Side-chain swaps in a minibinder against a 2Fe-2S ferredoxin-type protein

The target is a 2Fe-2S ferredoxin-type domain-containing protein from Pseudomonas sp. SSM44.

Target sequence: MANRSLQLTLNGNAAEPVDIPDDLLMIDYLHEYKNLTGSRLGCGQGICHACVVIVDNPDGTSEEVRTCITGAHYFAGKRVRTIEGHATRDDEGKVTQLNPIQQRFVDEFAFQCSYCAPGFVNAATVLVEKLQRQPVAKSQLEKVVEDSLGHHICRCTGYVRYFSATRNVLTELGLVREG

Starting minibinder sequence: GGRFREAHNRLRGLLYLVGDGNPLSILRFLFSRDEERARNFVRNMIEYGFSAEDVRRALELLREDVSESEREEYRRLVDRFLRVYEEEERRYHQ

Co-folded model of the target and the binder:
């Protein structure tokens, strides 16, 4: 298998182009070529969603992609966000502010080992951004949170805290209509 | 110290949640504006039953993930964090 050049945008920055094997998985590209180790290899089979990253489409929508079953070359030319890209960092690369989902998970102490947390943060962030375009009716709130987060498997924590923290963010940001 | 491994697990969990593998970065964040972020995190740890000793041992283990050039700053922030911990423990038990 010949190596091919991969070029994409990671967390808002054009990543240095690198030649990688045709069959390299995205999770391995992130870990081994870009030293972005926050995306977690869980089941390795696409079931637990711990490995999810965000792909931002030109039309302003976003999708979650499981990196343990998707080749790195699929992401050529795309805009990708990983867990490392959600926090605001100063000139020295140090975290100064968390995104609203991360901050709420910290404030509500929703995590334990947090191996699954990057996937939950990514999924919940996509949900927040989706609802910023089209707020959800209160009667649908539990359903949209379940649809967004319900495929994620976390063995160390109760899902309840991640789900409740996410609902709280959506409410606080005014993304839930009273009707 | 009977719960130090659980405390270590919680502190490592914060690294994963933030997406930053450097324990120093987390301590800097907790103290980045004032002590309130750190105090809130400490109160949560105490409420879940972790002693200052559990946390001290956990932070010592995490030191292995800090580069040698940053270990003096890490030590200073750990000392500050543990002083906040002891203050909040006294308040909690009153």

All structures and binding outcomes described here are computational predictions, and none has been measured.

Round 1 makes the swap V18I in the binder's first helix, and the modelled interaction stays about the same. V18 lies against target V95 and L98 and forms a backbone hydrogen bond to target Q102, whereas I18 retains only the L98 contact. The slightly larger branched side chain appears to be tolerated without adding anything. The starting design remains the parent sequence.

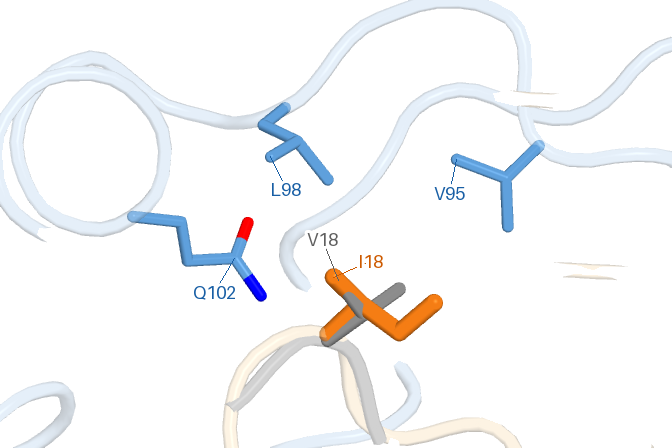
V18I beside target V95, L98 and Q102, with the old side chain in gray, the new one in orange and target residues in blue. The close-ups each come from a single predicted structure, whose polar contacts are dashed; only those that persist from model to model count as bonds in the text.

Round 2 combines R10Y, L14Y and L17A in the same helix, and the modelled interaction gets weaker. Y10 gives up arginine's contact with target Q112, and its hydrogen bond goes to the backbone of V106 instead of F111. Y14 leaves target F111 for L98 and V106. L17 fills a hydrophobic site formed by target F105, V106, F111 and A117, of which the small A17 reaches only F111. Underfilling this site is a plausible cost, but the swaps cannot be judged separately, and none is kept.

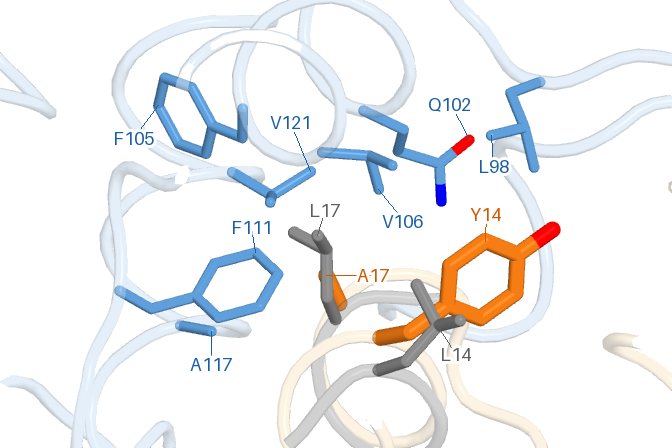
L17A and L14Y with target L98, Q102, F105, V106, F111, A117 and V121.

In round 3, G13M, L17Q and F29S together make the modelled interaction much weaker. The binder can no longer be placed reliably on the target, so any explanation rests on the old contacts. Methionine may crowd the spot where the G13 backbone bonds to target S114, and glutamine brings a polar amide to the hydrophobic site of L17. In the second helix, serine removes the ring that covers target V95, T96 and L98. The parent sequence is retained.

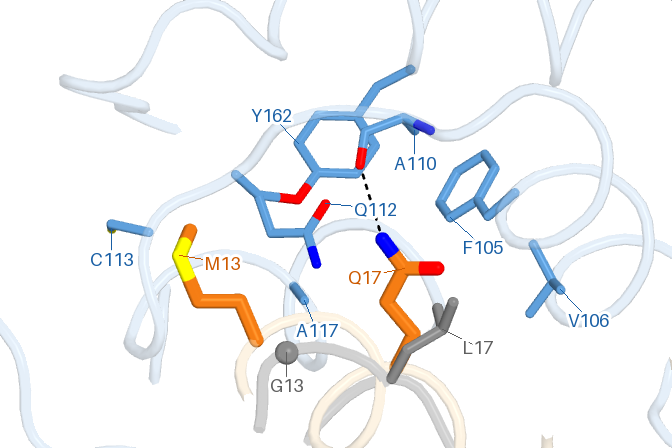
L17Q and G13M with target F105, V106, A110, Q112, C113, A117 and Y162.

Round 4 tests G19R, in the loop after the first helix, and the modelled interaction weakens sharply. The backbone hydrogen bond to target R89 survives, and arginine adds contacts with target T37, G38 and I83 and a salt bridge to E84. However, it also brings positive charge near target R40, while binder L17 loses target A117 and binder F41 loses target F111. The new contacts may come at the price of repulsion and poorer hydrophobic seating. G19 stays.

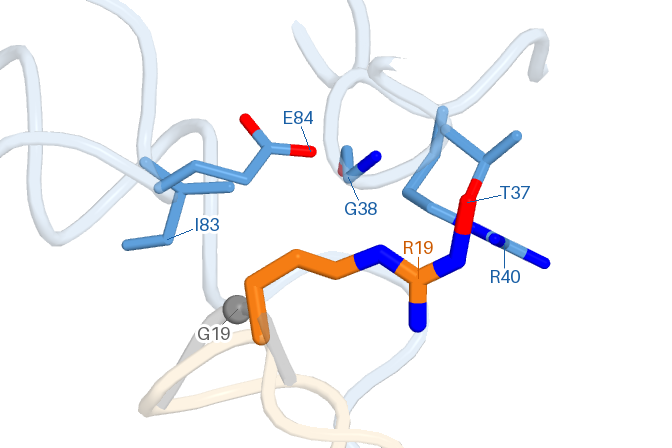
G19R with target T37, G38, R40, I83 and E84.

Round 5 introduces R28D in the second helix, and the modelled interaction gets stronger. R28 holds a positive charge against target K94, which is also positive, whereas D28 forms a salt bridge with that lysine. Replacing repulsion with attraction is the likely source of the gain, which comes despite the loss of the binder's G13 bond to target S114 and its F41 contact with target F111. This design becomes the parent sequence.

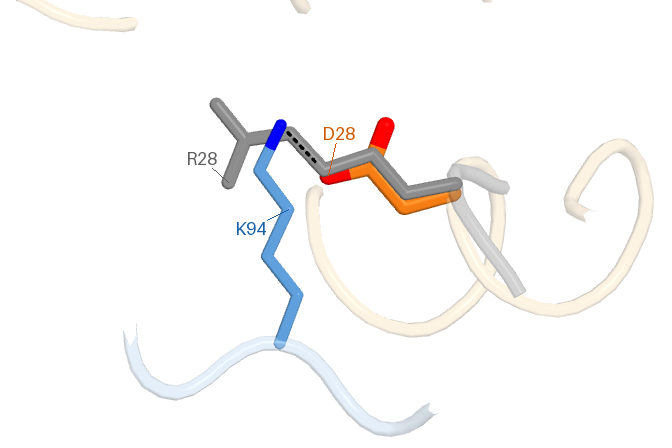
R28D beside target K94.

With Y16W, G19V and D28E in round 6, the modelled interaction becomes much weaker. E28 preserves the salt bridge to target K94. W16 stays on target R40 and S114 but exchanges G38 and P118 for Y115, and V19 presses against target I83 and E84. Nearby, binder D20 loses its salt bridge to target R89, and binder L17 again loses target A117. The resemblance to round 4 suggests that a side chain at position 19 disturbs the fit, although the other swaps may contribute. All are discarded.

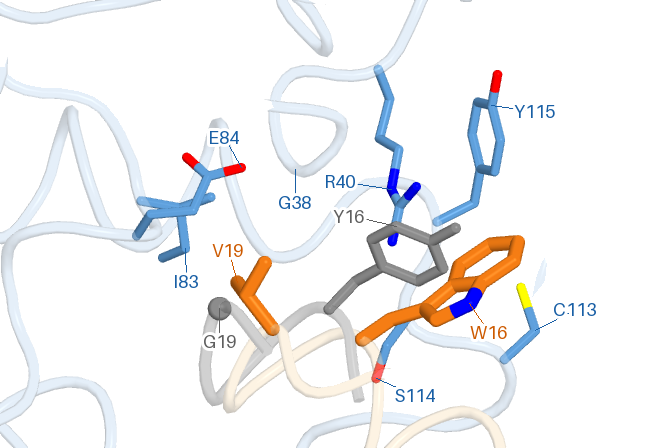
Y16W and G19V with target G38, R40, I83, E84, C113, S114 and Y115.

Round 7 brings together L14I, L17M and F41N, and the modelled interaction is far weaker than that of the parent sequence. I14 still touches target F111, but M17 loses target V106 and F111 while keeping F105 and A117. In the third helix, the F41 ring rests on target F109, whereas the small, polar N41 only grazes target V106. Thinner coverage of these aromatic target residues could explain the decline, and the set is not carried forward.

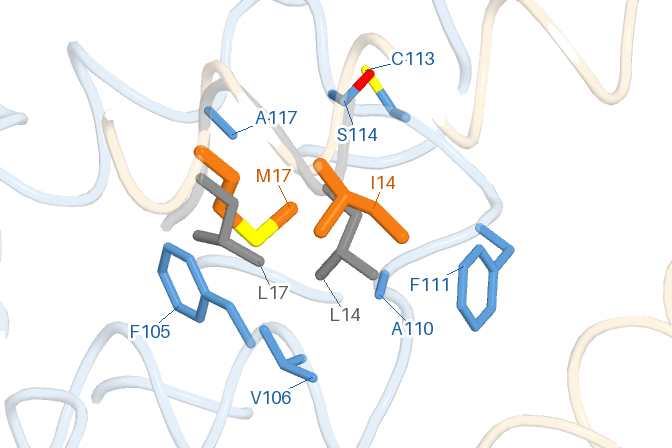
L17M and L14I with target F105, V106, A110, F111, C113, S114 and A117.

Round 8 applies R10Y alone, which greatly weakens the modelled interaction. R10 lies along target F109 and Q112 and donates a hydrogen bond to the F111 backbone. Y10 contacts target F109 and F111 and bonds to the V106 backbone instead, while binder L17 loses target V106 and A117. A rigid ring seems a poor substitute for arginine's long, flexible reach into this target loop. R10 is retained.

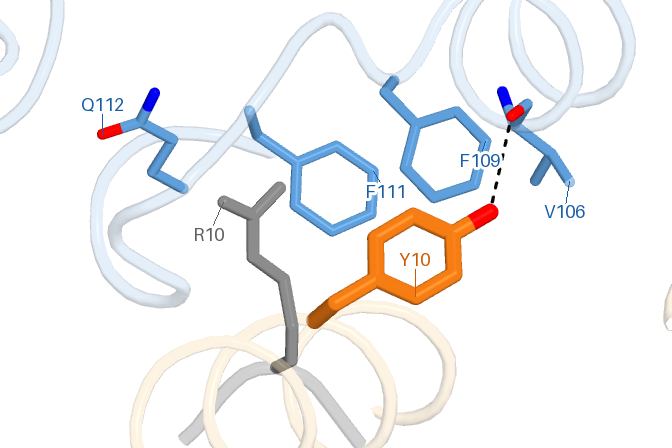
R10Y with target V106, F109, F111 and Q112.

Round 9 places Y48E in the third helix and leaves the modelled interaction essentially unchanged. Both residues lie against target F109, and the tyrosine's hydrogen bond to target R161 becomes a salt bridge. Glutamate suits this positive neighbour, but the charge pairing may only offset the loss of the ring. The parent sequence keeps Y48.

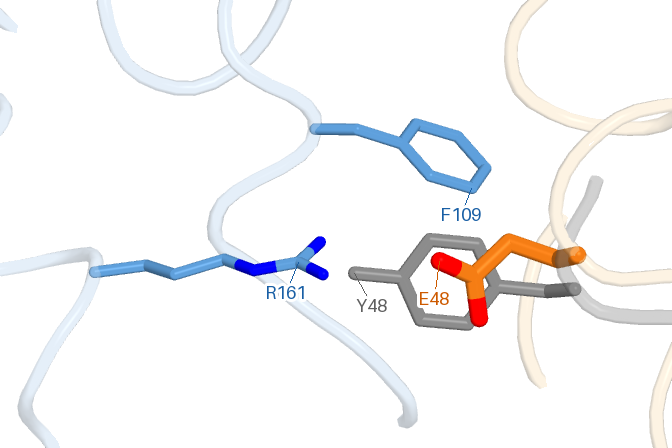
Y48E with target F109 and R161.

Y16L, in round 10, leaves the modelled interaction at about the same strength. Leucine keeps the contacts with target R40 and S114 but gives up G38 and P118, and binder G13 regains its backbone bond to target S114. An aromatic ring therefore appears unnecessary here. The swap is not adopted.

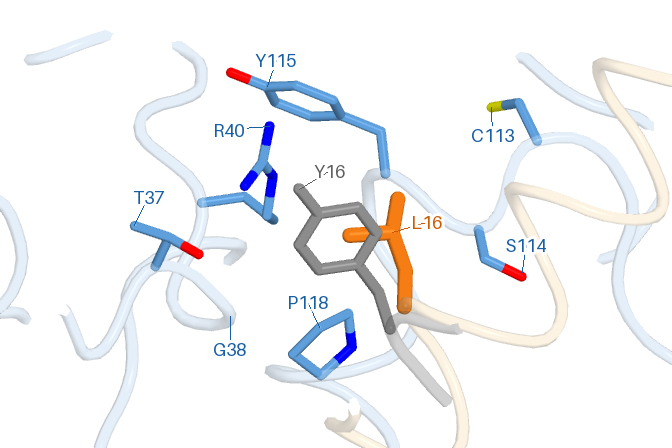
Y16L with target T37, G38, R40, C113, S114, Y115 and P118.

Round 11 tries R10F, and the modelled interaction gets much weaker. Phenylalanine sits against target F109 and F111, but it loses Q112 and has no side-chain donor for the F111 backbone. Together with round 8, this suggests that aromatic contact cannot replace what arginine provides. The parent sequence is unchanged.

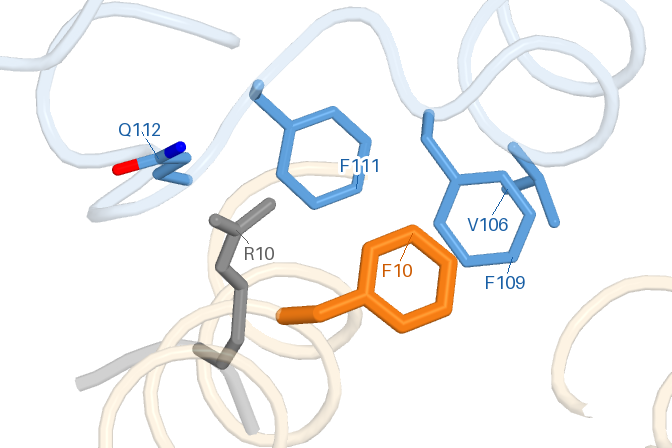
R10F with target V106, F109, F111 and Q112.

In round 12, Y16R makes no appreciable difference to the modelled interaction. R16 comes near the like charge of target R40, but it also bonds to the backbone of target C113 and lies against S114 and Y115. These effects may balance, and position 16 again looks tolerant. Binder L17 loses target A117 here too, so that loss alone need not be costly. Y16 stays.

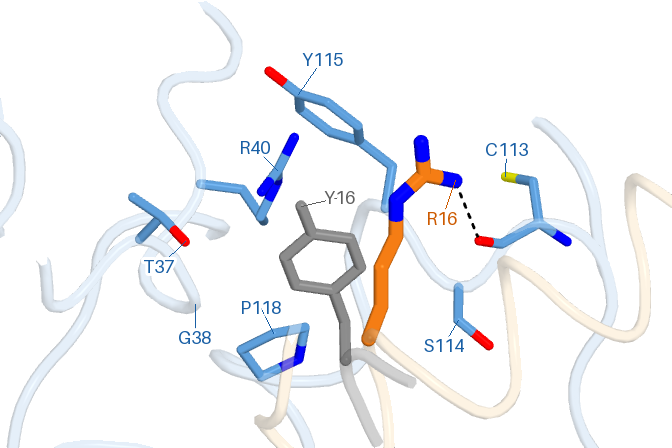
Y16R with target T37, G38, R40, C113, S114, Y115 and P118.

Round 13 combines L17I, M45F and Y48E, and the modelled interaction strengthens. I17 keeps the backbone bond to target Q102 and the contacts with F105, F111 and A117, while trading V106 for added contact with Q102. F45 replaces methionine with a ring against target F109. E48 forms a salt bridge to target R161, which now also lies near the like charge of binder R10. Because Y48E alone is neutral, the gain probably involves better hydrophobic fit from I17, F45 or both, though neither is tested separately. All three enter the parent sequence.

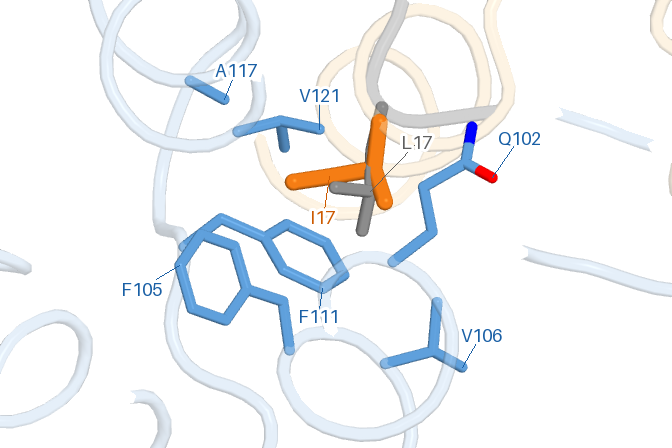
L17I with target Q102, F105, V106, F111, A117 and V121.

Round 14 makes L14A, D28L and E48R, giving a weaker modelled interaction. A14 keeps target F111 but no longer reaches V106. L28 rests against target K94, which D28 only grazes in the current parent sequence, and offers it no opposite charge. R48 still touches target F109 but turns the salt bridge with R161 into a meeting of positive charges. That repulsion and the smaller side chain at 14 are both plausible causes. The swaps are dropped.

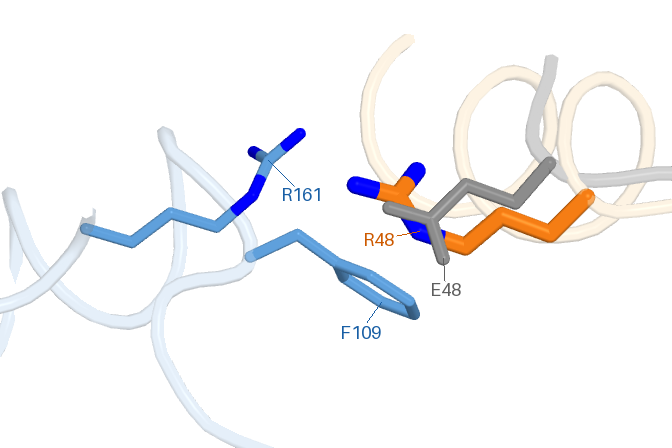
E48R with target F109 and R161.

After L14F, Y16D and I17F in round 15, the modelled interaction is much weaker. F14 touches target V106 and F111, as leucine does. D16 gains a salt bridge to target R40 and a hydrogen bond to S114 but loses G38 and P118, while F17 reaches further, to target V121 and Y162. Binder V18 and G19 lose their backbone bonds to target Q102 and R89, respectively, and binder F41 leaves target F109. The bulkier rings may displace the helix, but no single swap can be blamed, and none is kept.

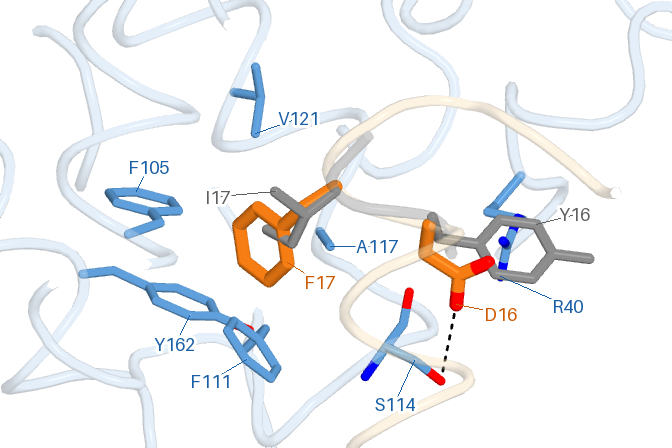
I17F and Y16D with target R40, F105, F111, S114, A117, V121 and Y162.

The best design overall comes from round 13. It carries L17I, R28D, M45F and Y48E, its interface is confidently predicted, and its modelled interaction is stronger than that of the starting design.

Final minibinder sequence: GGRFREAHNRLRGLLYIVGDGNPLSILDFLFSRDEERARNFVRNFIEEGFSAEDVRRALELLREDVSESEREEYRRLVDRFLRVYEEEERRYHQ

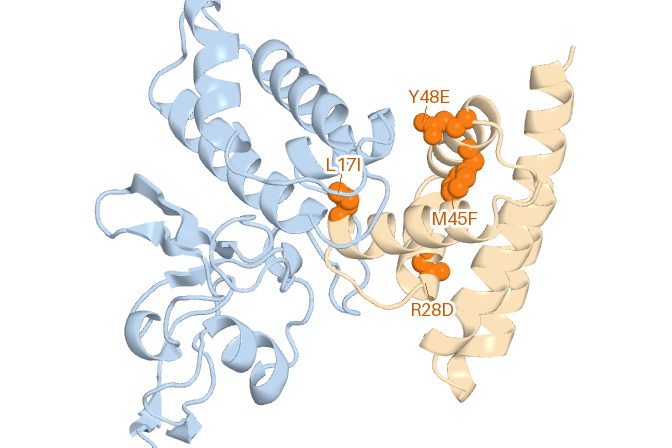
The whole final complex, with the target in pale blue, the binder in pale orange and the side chains that differ from the start as orange spheres.

The predictions favor a binder that covers the hydrophobic surface around target F105, V106, F109 and F111 with well-fitting side chains. These are leucine at 14, isoleucine or leucine at 17, and phenylalanine at 41 and 45, with V18 and F29 covering target V95 and L98. Smaller, polar or aromatic residues at 17 all appear in weaker predicted designs, though always alongside other swaps. Single swaps give firmer support to arginine at 10, which bonds to the target F111 backbone, and to glycine at 19, beside the salt bridge from binder D20 to target R89.

Facing target K94, the predictions prefer aspartate to arginine at 28, and relief of repulsion may matter more than the salt bridge, which the final model lacks. Facing target R161, position 48 accepts glutamate or tyrosine. Position 16 tolerates tyrosine, leucine or arginine. The features to avoid are aromatic rings at 10, added bulk at 19, and positive charge at 28 and probably at 48.